Binder variants against a putative restriction endonuclease domain-containing protein

The target is a putative restriction endonuclease domain-containing protein.

Target sequence: MSAVSEDELGDEPPYRWPIPPAEGWTADDLDRIPGLPPHTELIDGSLVFMSAQTRFHSRMMRLLDNALLAQAPAHLDVDREMAVRLDQKNRPEPDIVVFPAEAVTGPNQTWYRPEDIVLAVEVVSADSRERDREVKPRKYAAAGVPHFWRVEQDGDQGLPVVYVYELDPATMVYGLTGIFHDRLKVTVPFEIDIDLTAINSGRRSTS

Starting minibinder: MLRLTIISSNEPEPEIIDLPFAKEDERVSDILNREFDEFKRYARKRNQDVKVIFKWEDGAMNVYLITSSREIFYIFREIQ

Co-folded model of the target and the binder:
């Protein structure tokens, strides 16, 4: 077995850092720029990415993706890490999206329209600044996305907290409708019942 | 000529480096990849995530490397 550390091997290939245009990048540009890091987002014309995701993030995405897909009615589908093209200057990548199955155009599809998104889920880094927690949800709300979940790590034990929001169509602002620690049980956008403590078991949920 | 200004949350003064031959994306990318690798090592030792923001602002190319305990701001500006 090699004793070479990850630092010596390089964890990621070198990135390309293209010179930005004066007016910023557009959503159309993202598919044309070679060498961008995986999961690069466009936020207000700026390219944004994280260099790594935590185990908590990975486990929460798996738990929620599997549960949502298993529980969704047949006309809804679930993807993770698919971009939503909000406008020319904004193309975020929610961790999980729920959308009508008819919104799929084929295997080479790289983004969804915001009017097709039923639910967007963000698993927020424990290191996130408070202001950064509000940027993407405001953009989803302004684009008319009716359901939004923010997932946070509660303490060092790796337990989640899920904040559930619904769009107020009169104001186009999210209102908090629930905070869930152990069991996420809601009736919109469909009947959902998820055991959040399953993240710690290392085993798939059986129910 | 390309002027690189480095502003670090850990340093009271900006560092200014003039790059007489760095006129292409490849040379800027080499510098940024070296800086990014070093910043990732710093963050890894502390179990911190790294956020990167990359934009054009005030007539210059701006790159922010951000973690919870450190921020480094790189400004690449073309000058006479």
């Amino acid at each position: 077995m090699s004793a070479v550390s990850e630092d010596e091997l390089g964890d990621e290939p070198p990135y390309r850092w293209p010179i930005p245009p004066a007016e910023g990048w557009t959503a159309d540009d993202l598919d044309r720029i070679p060498g961008l890091p995986p999961h690069t987002e466009l936020i207000d014309g700026s390219l944004v990415f994280m260099s790594a995701q935590t185990r908590f993030h990975s486990r929460m995405m798996r738990l929620l993706d599997n549960a949502l897909l298993a529980q969704a009615p047949a006309h809804l589908d679930v993807d993770r890490e698919m971009a939503v093209r909000l406008d020319q200057k904004n193309r975020p990548e929610p961790d999980i999206v729920v959308f009508p199955a008819e919104a799929v155009t084929g295997p080479n599809q790289t983004w969804y329209r915001p009017e097709d998104i039923v639910l967007a889920v963000e698993v927020v880094s424990a290191d996130s600044r408070e202001r950064d927690r509000e940027v993407k949800p405001r953009k989803y709300a302004a684009a008319g996305v009716p359901h939004f979940w923010r997932v946070e790590q509660d303490g060092d034990q790796g337990l989640p907290v899920v904040y559930v929001y619904e769009l107020d169509p009169a104001t186009m602002v999210y209102g908090l409708t629930g905070i869930f620690h152990d069991r996420l049980k809601v009736t919109v956008p469909f009947e959902i019942d998820i055991d959040l403590t399953a993240i710690n078991s290392g085993r798939r949920s059986t129910s | 000529m390309l002027r690189l200004t480095i502003i670090s949350s850990n340093e009271p003064e900006p560092e200014i480096i003039d790059l007489p031959f760095a006129k292409e994306d490849e040379r800027v990318s080499d510098i940024l990849n070296r800086e990014f690798d070093e910043f990732k090592r710093y963050a890894r030792k502390r179990n911190q995530d790294v956020k990167v923001i990359f934009k054009w602002e005030d007539g210059a190319m701006n790159v922010y490397l951000i973690t919870s305990s450190r921020e480094i701001f790189y400004i690449f500006r073309e000058i006479q």

All structures and binding outcomes here are computed, and none is confirmed by measurement.

Changing binder glutamate 71 to serine yields a variant predicted to grip the target far less firmly than the starting design. Glu71, on strand 5, forms a salt bridge with target Arg129, which neutral serine cannot do. That may explain the drop, although the variant cannot be placed reliably on the target. The start remains the running best, the base for each variant until one beats it.

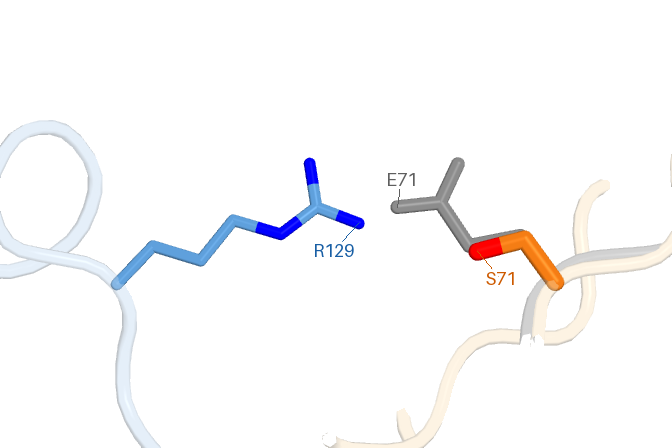
Glutamate 71 (gray) to serine (orange), overlaid on the earlier pose, with target Arg129 (blue). These views use one predicted model apiece and draw its polar contacts as dashes; the text goes by what most predictions agree on, which may be fewer bonds.

For asparagine 33 to serine with valine 63 to lysine, the predicted effect on binding is strongly unfavorable. Binder Asn33, on helix 1, hydrogen-bonds to target Trp17 and the Tyr15 backbone, while binder Val63, on strand 4, rests against the same tryptophan. Serine may fall short, and lysine may bury a charge, but with no dependable pose and both changed together, the cause stays open.

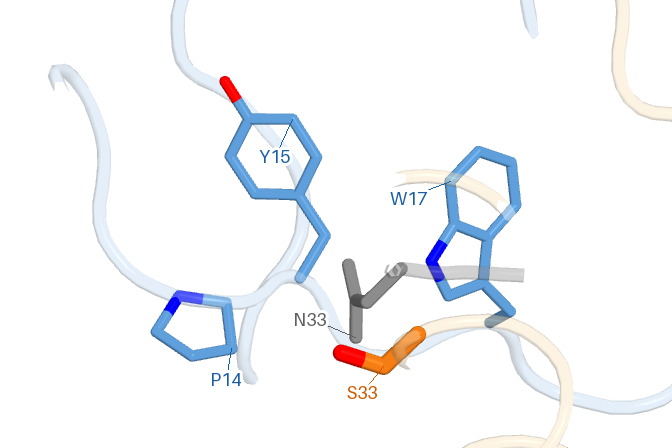
Asparagine 33 to serine, overlaid on the earlier pose, with target Pro14, Tyr15 and Trp17.

With phenylalanine 54 changed to isoleucine, predicted binding is far better. This strand 3 position keeps its contacts with target Trp17, Pro18, Pro20 and Trp25. It stops packing against target Leu47 but retains their backbone hydrogen bond. The smaller, branched side chain may fit this nonpolar patch more comfortably. This variant becomes the running best.

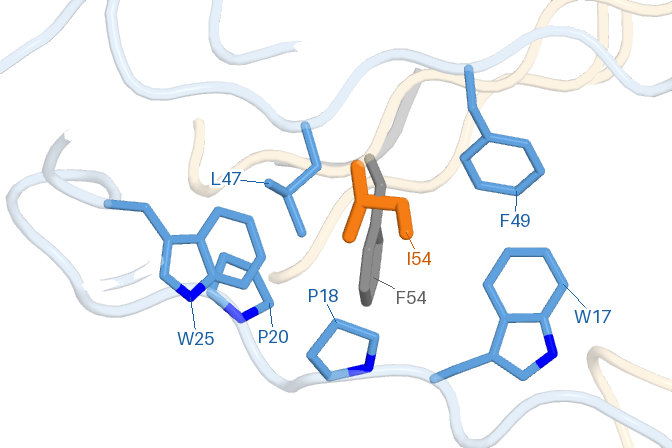
Phenylalanine 54 to isoleucine, with target Trp17, Pro18, Pro20, Trp25 and Leu47.

After asparagine 33 to methionine and glutamate 71 to proline, the binder is expected to bind far more loosely. No reliable pose emerges. Methionine cannot reproduce asparagine's hydrogen bonds, while proline forfeits the charge facing target Arg129 and tends to disrupt strands. Either could be responsible.

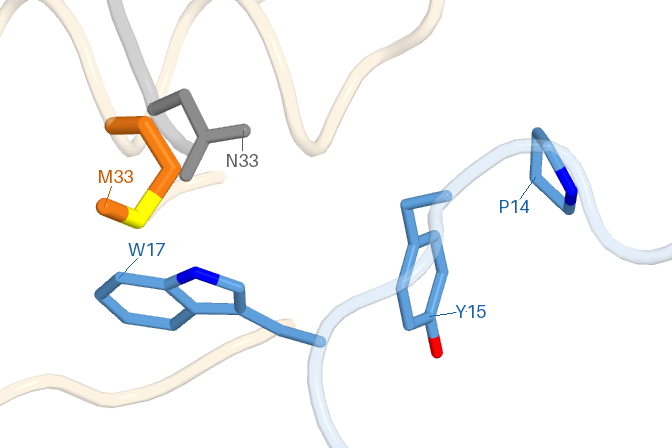
Asparagine 33 to methionine, with target Pro14, Tyr15 and Trp17.

Aspartate 49 to isoleucine yields a far weaker predicted grip than the running best. Binder Asp49, in a loop, lies against target Met50 and near the like-charged Asp127. Isoleucine removes that repulsion but only grazes target Ser51, and binder Ser68 loses its hydrogen bond to target Asp127. In this pose, the nonpolar side chain seems to find little to hold.

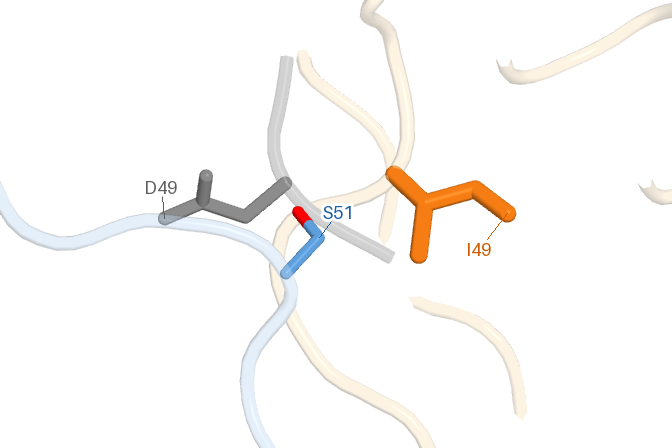
Aspartate 49 to isoleucine, the old binder overlaid on the new pose, with target Ser51.

For serine 29 to tyrosine with isoleucine 53 to leucine, the computed call is strongly unfavorable. On helix 1, Tyr29 trades serine's hydrogen bond to the target Trp17 backbone for packing against target Trp17 and Ile19. On strand 3, Leu53 still meets target Val48 and adds Ser46. The lost hydrogen bond may matter, but neither replacement is tested alone.

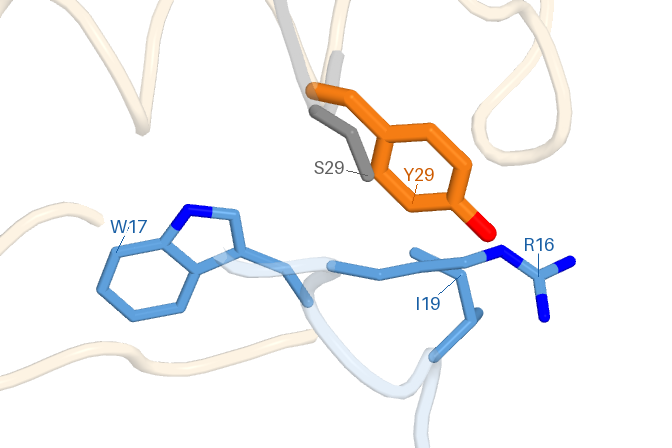
Serine 29 to tyrosine, with target Arg16, Trp17 and Ile19.

With valine 63 changed to methionine, modelled binding is far worse. Both side chains touch target Trp17, but binder Ile54 loses target Pro18, and binder Lys23 loses target Ile19. Despite gains along helix 1, the longer methionine may push its neighbors out of position.

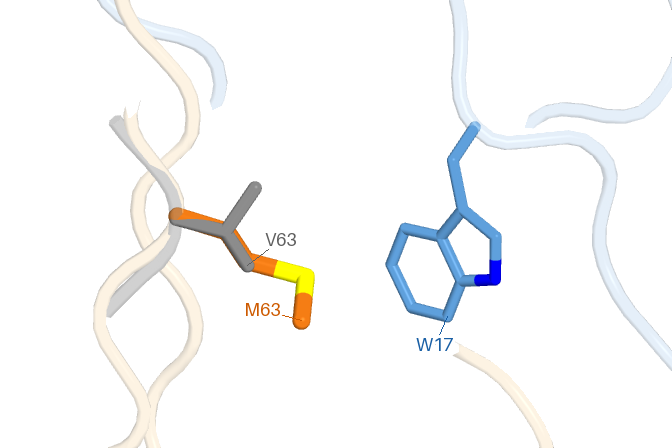
Valine 63 to methionine, with target Trp17.

After lysine 51 to serine, the binder is expected to bind about as before. This strand 3 position gives up packing against target Val48 and Met50 and instead meets target Asp127, including through a backbone hydrogen bond. Gains and losses may cancel, and the running best keeps lysine.

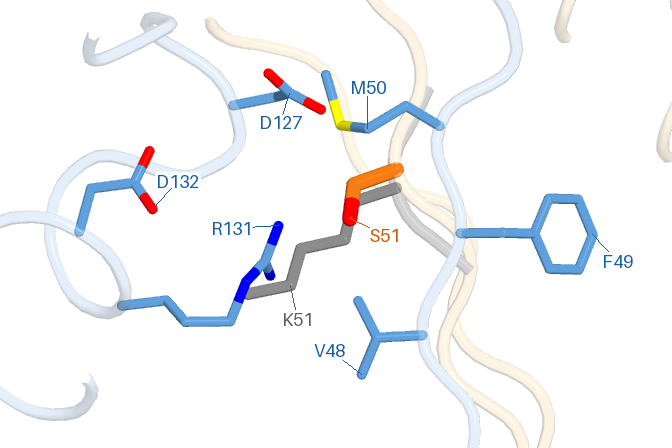
Lysine 51 to serine, with target Val48, Met50 and Asp127.

Phenylalanine 36 to valine with isoleucine 66 to valine yields a binder predicted to hold far less firmly. From helix 1, Phe36 spans target Trp17, Phe49 and Ser51, whereas valine reaches only Trp17. On strand 4, position 66 loses a marginal contact with target Arg129. Losing the aromatic ring is a plausible cause, though it is not isolated.

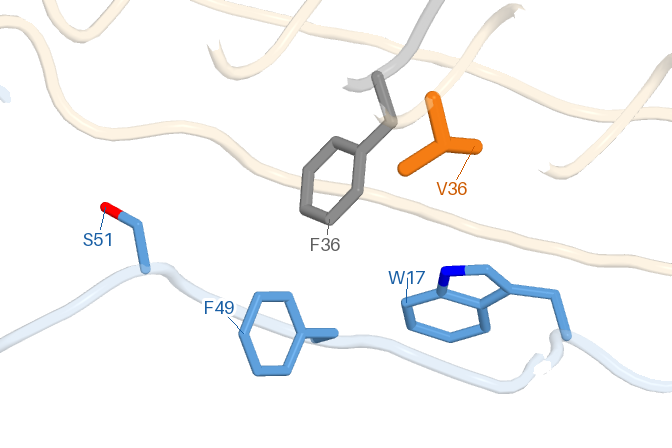
Phenylalanine 36 to valine, with target Trp17, Phe49 and Ser51.

For valine 52 to phenylalanine, the prediction is strongly unfavorable. This strand 3 residue keeps its packing and backbone hydrogen bond with target Phe49, but both it and binder Val63 lose target Trp17. The ring is probably too bulky for the space valine fills.

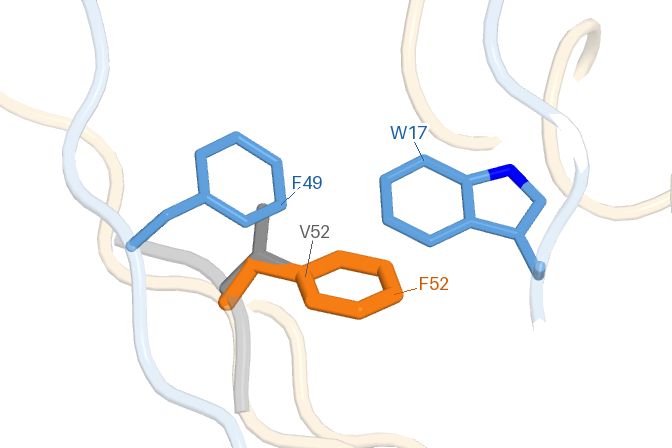
Valine 52 to phenylalanine, with target Trp17 and Phe49.

With asparagine 33 to aspartate and lysine 51 to methionine, computed binding is worse. Binder Asp33 keeps the hydrogen bond to target Trp17 and gains a salt bridge to Arg16, but loses target Pro14 and the Tyr15 backbone. Binder Met51 packs much as lysine does. Aspartate's lack of a side-chain hydrogen-bond donor may contribute, though methionine could too.

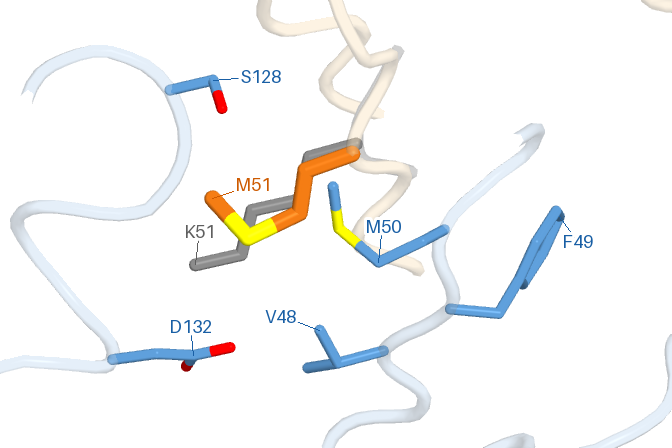
Lysine 51 to methionine, with target Val48, Met50 and Asp132.

After serine 8 to aspartate and lysine 23 to leucine, the binder is expected to bind tighter. Position 8, on strand 1, has no lasting target contact before or after, and loop position 23 touches target Ile19 either way. Leucine may suit that nonpolar partner better, but the contacts do not explain the gain. Both replacements join the running best.

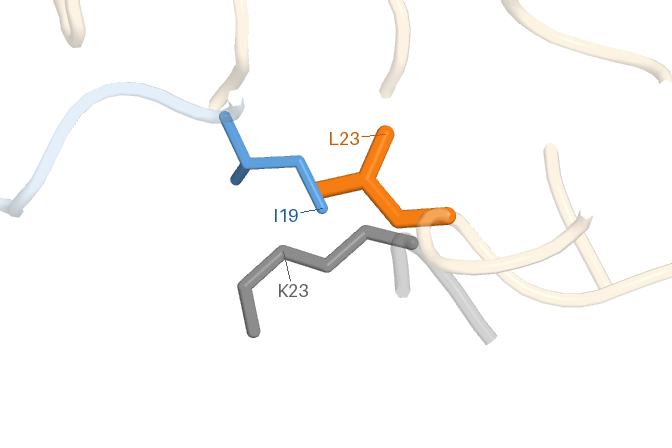
Lysine 23 to leucine, with target Ile19.

Arginine 41 to glutamate with valine 52 to isoleucine yields a weaker predicted grip. Position 41, on helix 1, loses its salt bridge to target Glu6. Binder Ile52 loses target Trp17, and binder Ile54 loses target Pro18 and Trp25. The resemblance to phenylalanine at 52 suggests crowding, though the charge reversal may contribute.

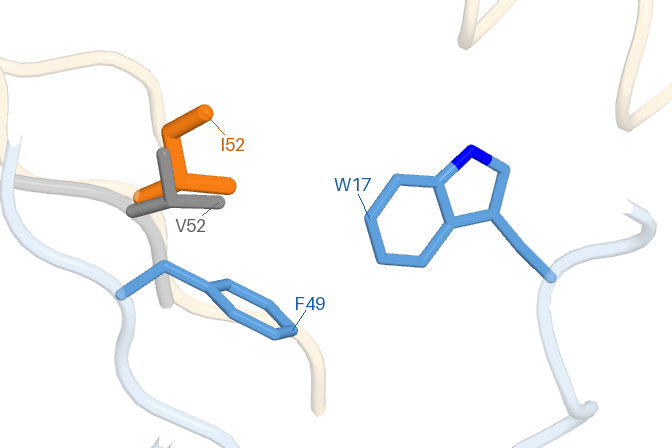
Valine 52 to isoleucine, with target Trp17 and Phe49.

For arginine 41 to lysine, the computed call is roughly neutral. Lysine keeps the positive charge but makes no stable target contact, so the salt bridge to target Glu6 appears dispensable. The running best retains arginine.

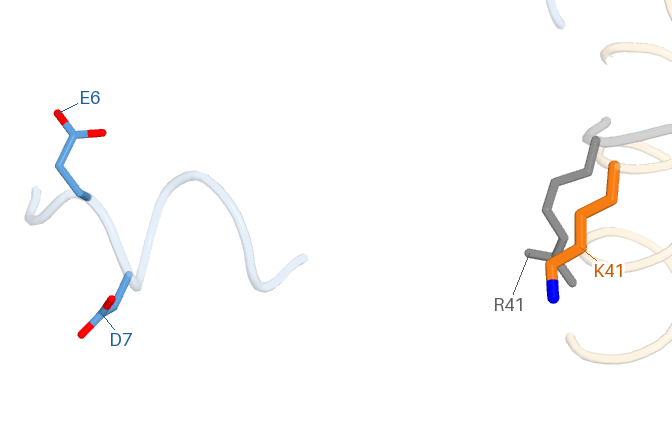
Arginine 41 to lysine, with target Glu6 and Asp7.

With lysine 40 changed to glutamate, predicted binding is essentially unaffected. This helix 1 position now only brushes target Ser51, and binder Lys51 loses the salt bridge it makes to target Asp132 in the running best. Neither contact seems decisive, and the replacement is not kept.

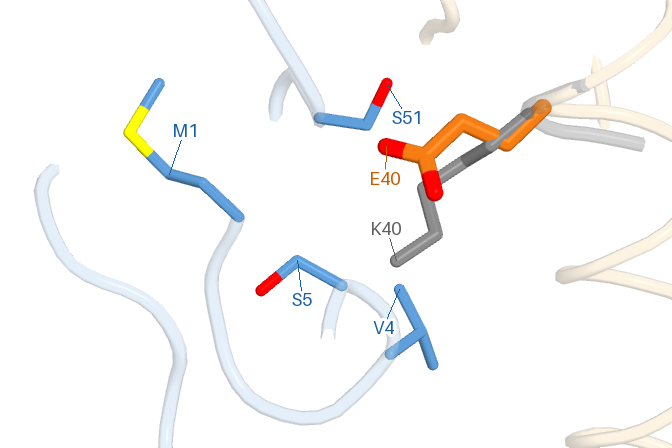
Lysine 40 to glutamate, with target Val4, Ser5 and Ser51.

After aspartate 49 to isoleucine on the current running best, the binder is expected to bind tighter. Aspartate touches target Met50 and hydrogen-bonds to the Thr54 backbone. Isoleucine settles against target Met50, Ala52 and Thr54, and its backbone hydrogen-bonds to target Asp127. The same replacement fares far worse without binder Asp8 and Leu23, so its value may depend on how the loop sits, though the contacts do not show how those residues would influence that. Ile49 joins the running best.

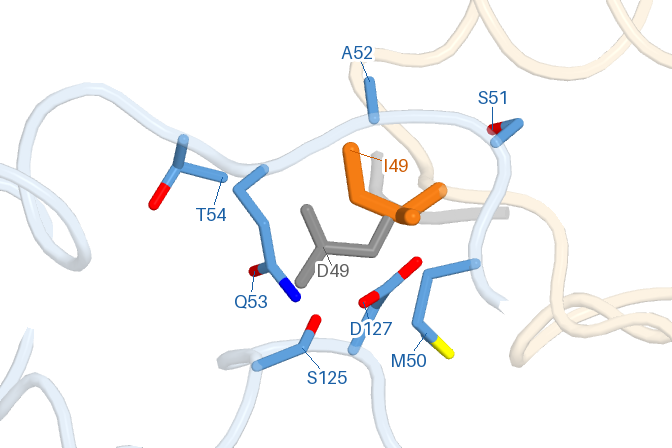
Aspartate 49 to isoleucine, with target Met50, Ala52, Thr54 and Asp127.

Isoleucine 54 to tyrosine with leucine 65 to glycine yields a binder predicted to grip far less firmly. Binder Tyr54 adds hydrogen bonds to the target backbone at Trp17 and Pro18, but binder Phe36 loses target Phe49. Position 65 has no steady target contact either way. An aromatic ring at 54 may again fit poorly, or flexible glycine may destabilize strand 4.

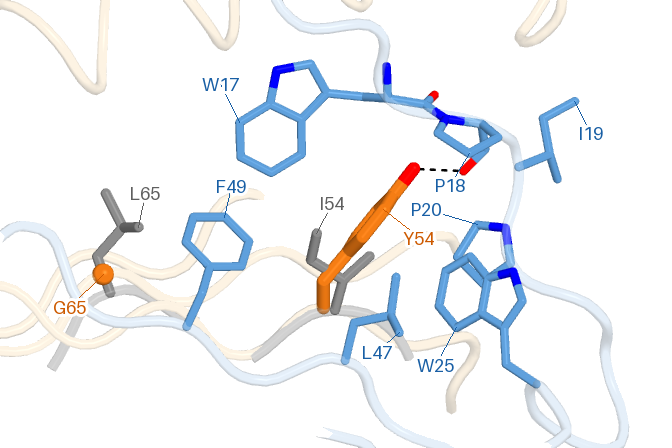
Isoleucine 54 to tyrosine and leucine 65 to glycine, with target Trp17, Pro18, Pro20 and Leu47.

For phenylalanine 36 to tyrosine with valine 52 to threonine, the prediction is about neutral. Both positions still meet target Trp17 and Phe49, and the backbone hydrogen bond at 52 survives. Each replacement roughly preserves shape, which may matter more here than the added polarity. Neither is carried forward.

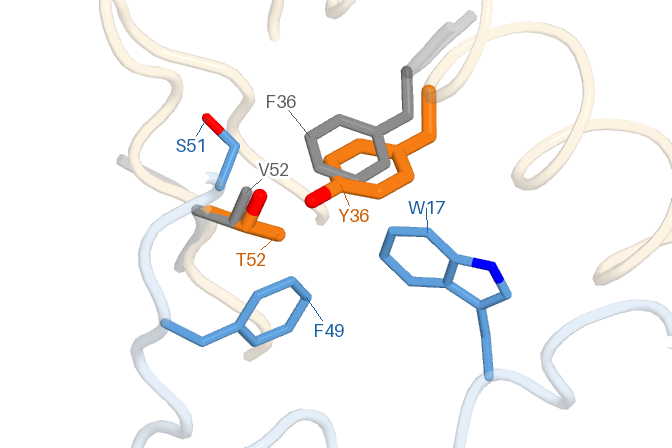
Valine 52 to threonine and phenylalanine 36 to tyrosine, with target Trp17, Phe49 and Ser51.

The best design overall carries Asp8, Leu23, Ile49 and Ile54. It has a confidently modelled interface and is predicted to bind far better than the start.

Final sequence: MLRLTIIDSNEPEPEIIDLPFALEDERVSDILNREFDEFKRYARKRNQIVKVIIKWEDGAMNVYLITSSREIFYIFREIQ

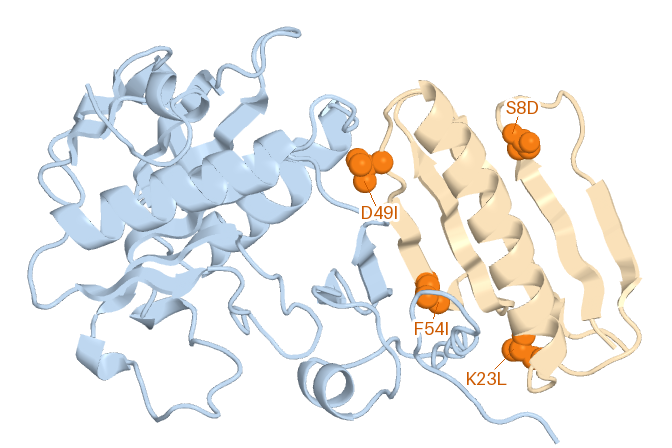
The final complex, with the target pale blue, the binder pale orange and side chains that differ from the start as orange spheres.

The predictions favor a binder that pairs its backbone at positions 50, 52 and 54 with target Ser51, Phe49 and Leu47, and surrounds target Trp17 with closely fitted side chains. On the binder, that means isoleucine over an aromatic at 54, a valine-sized residue at 52, valine at 63 and probably an aromatic at 36. Isoleucine at 49 is favored alongside Asp8 and Leu23, where it reaches target Met50, Ala52 and Thr54.

Among polar contacts, the predictions favor keeping binder Glu71 opposite target Arg129 and, less certainly, binder Ser29 and Asn33 for their hydrogen bonds to the target backbone. Binder positions 40, 41 and 51 tolerate some change. The replacements to avoid are those that remove the favored polar contacts or add bulk at binder positions 52, 54 and 63.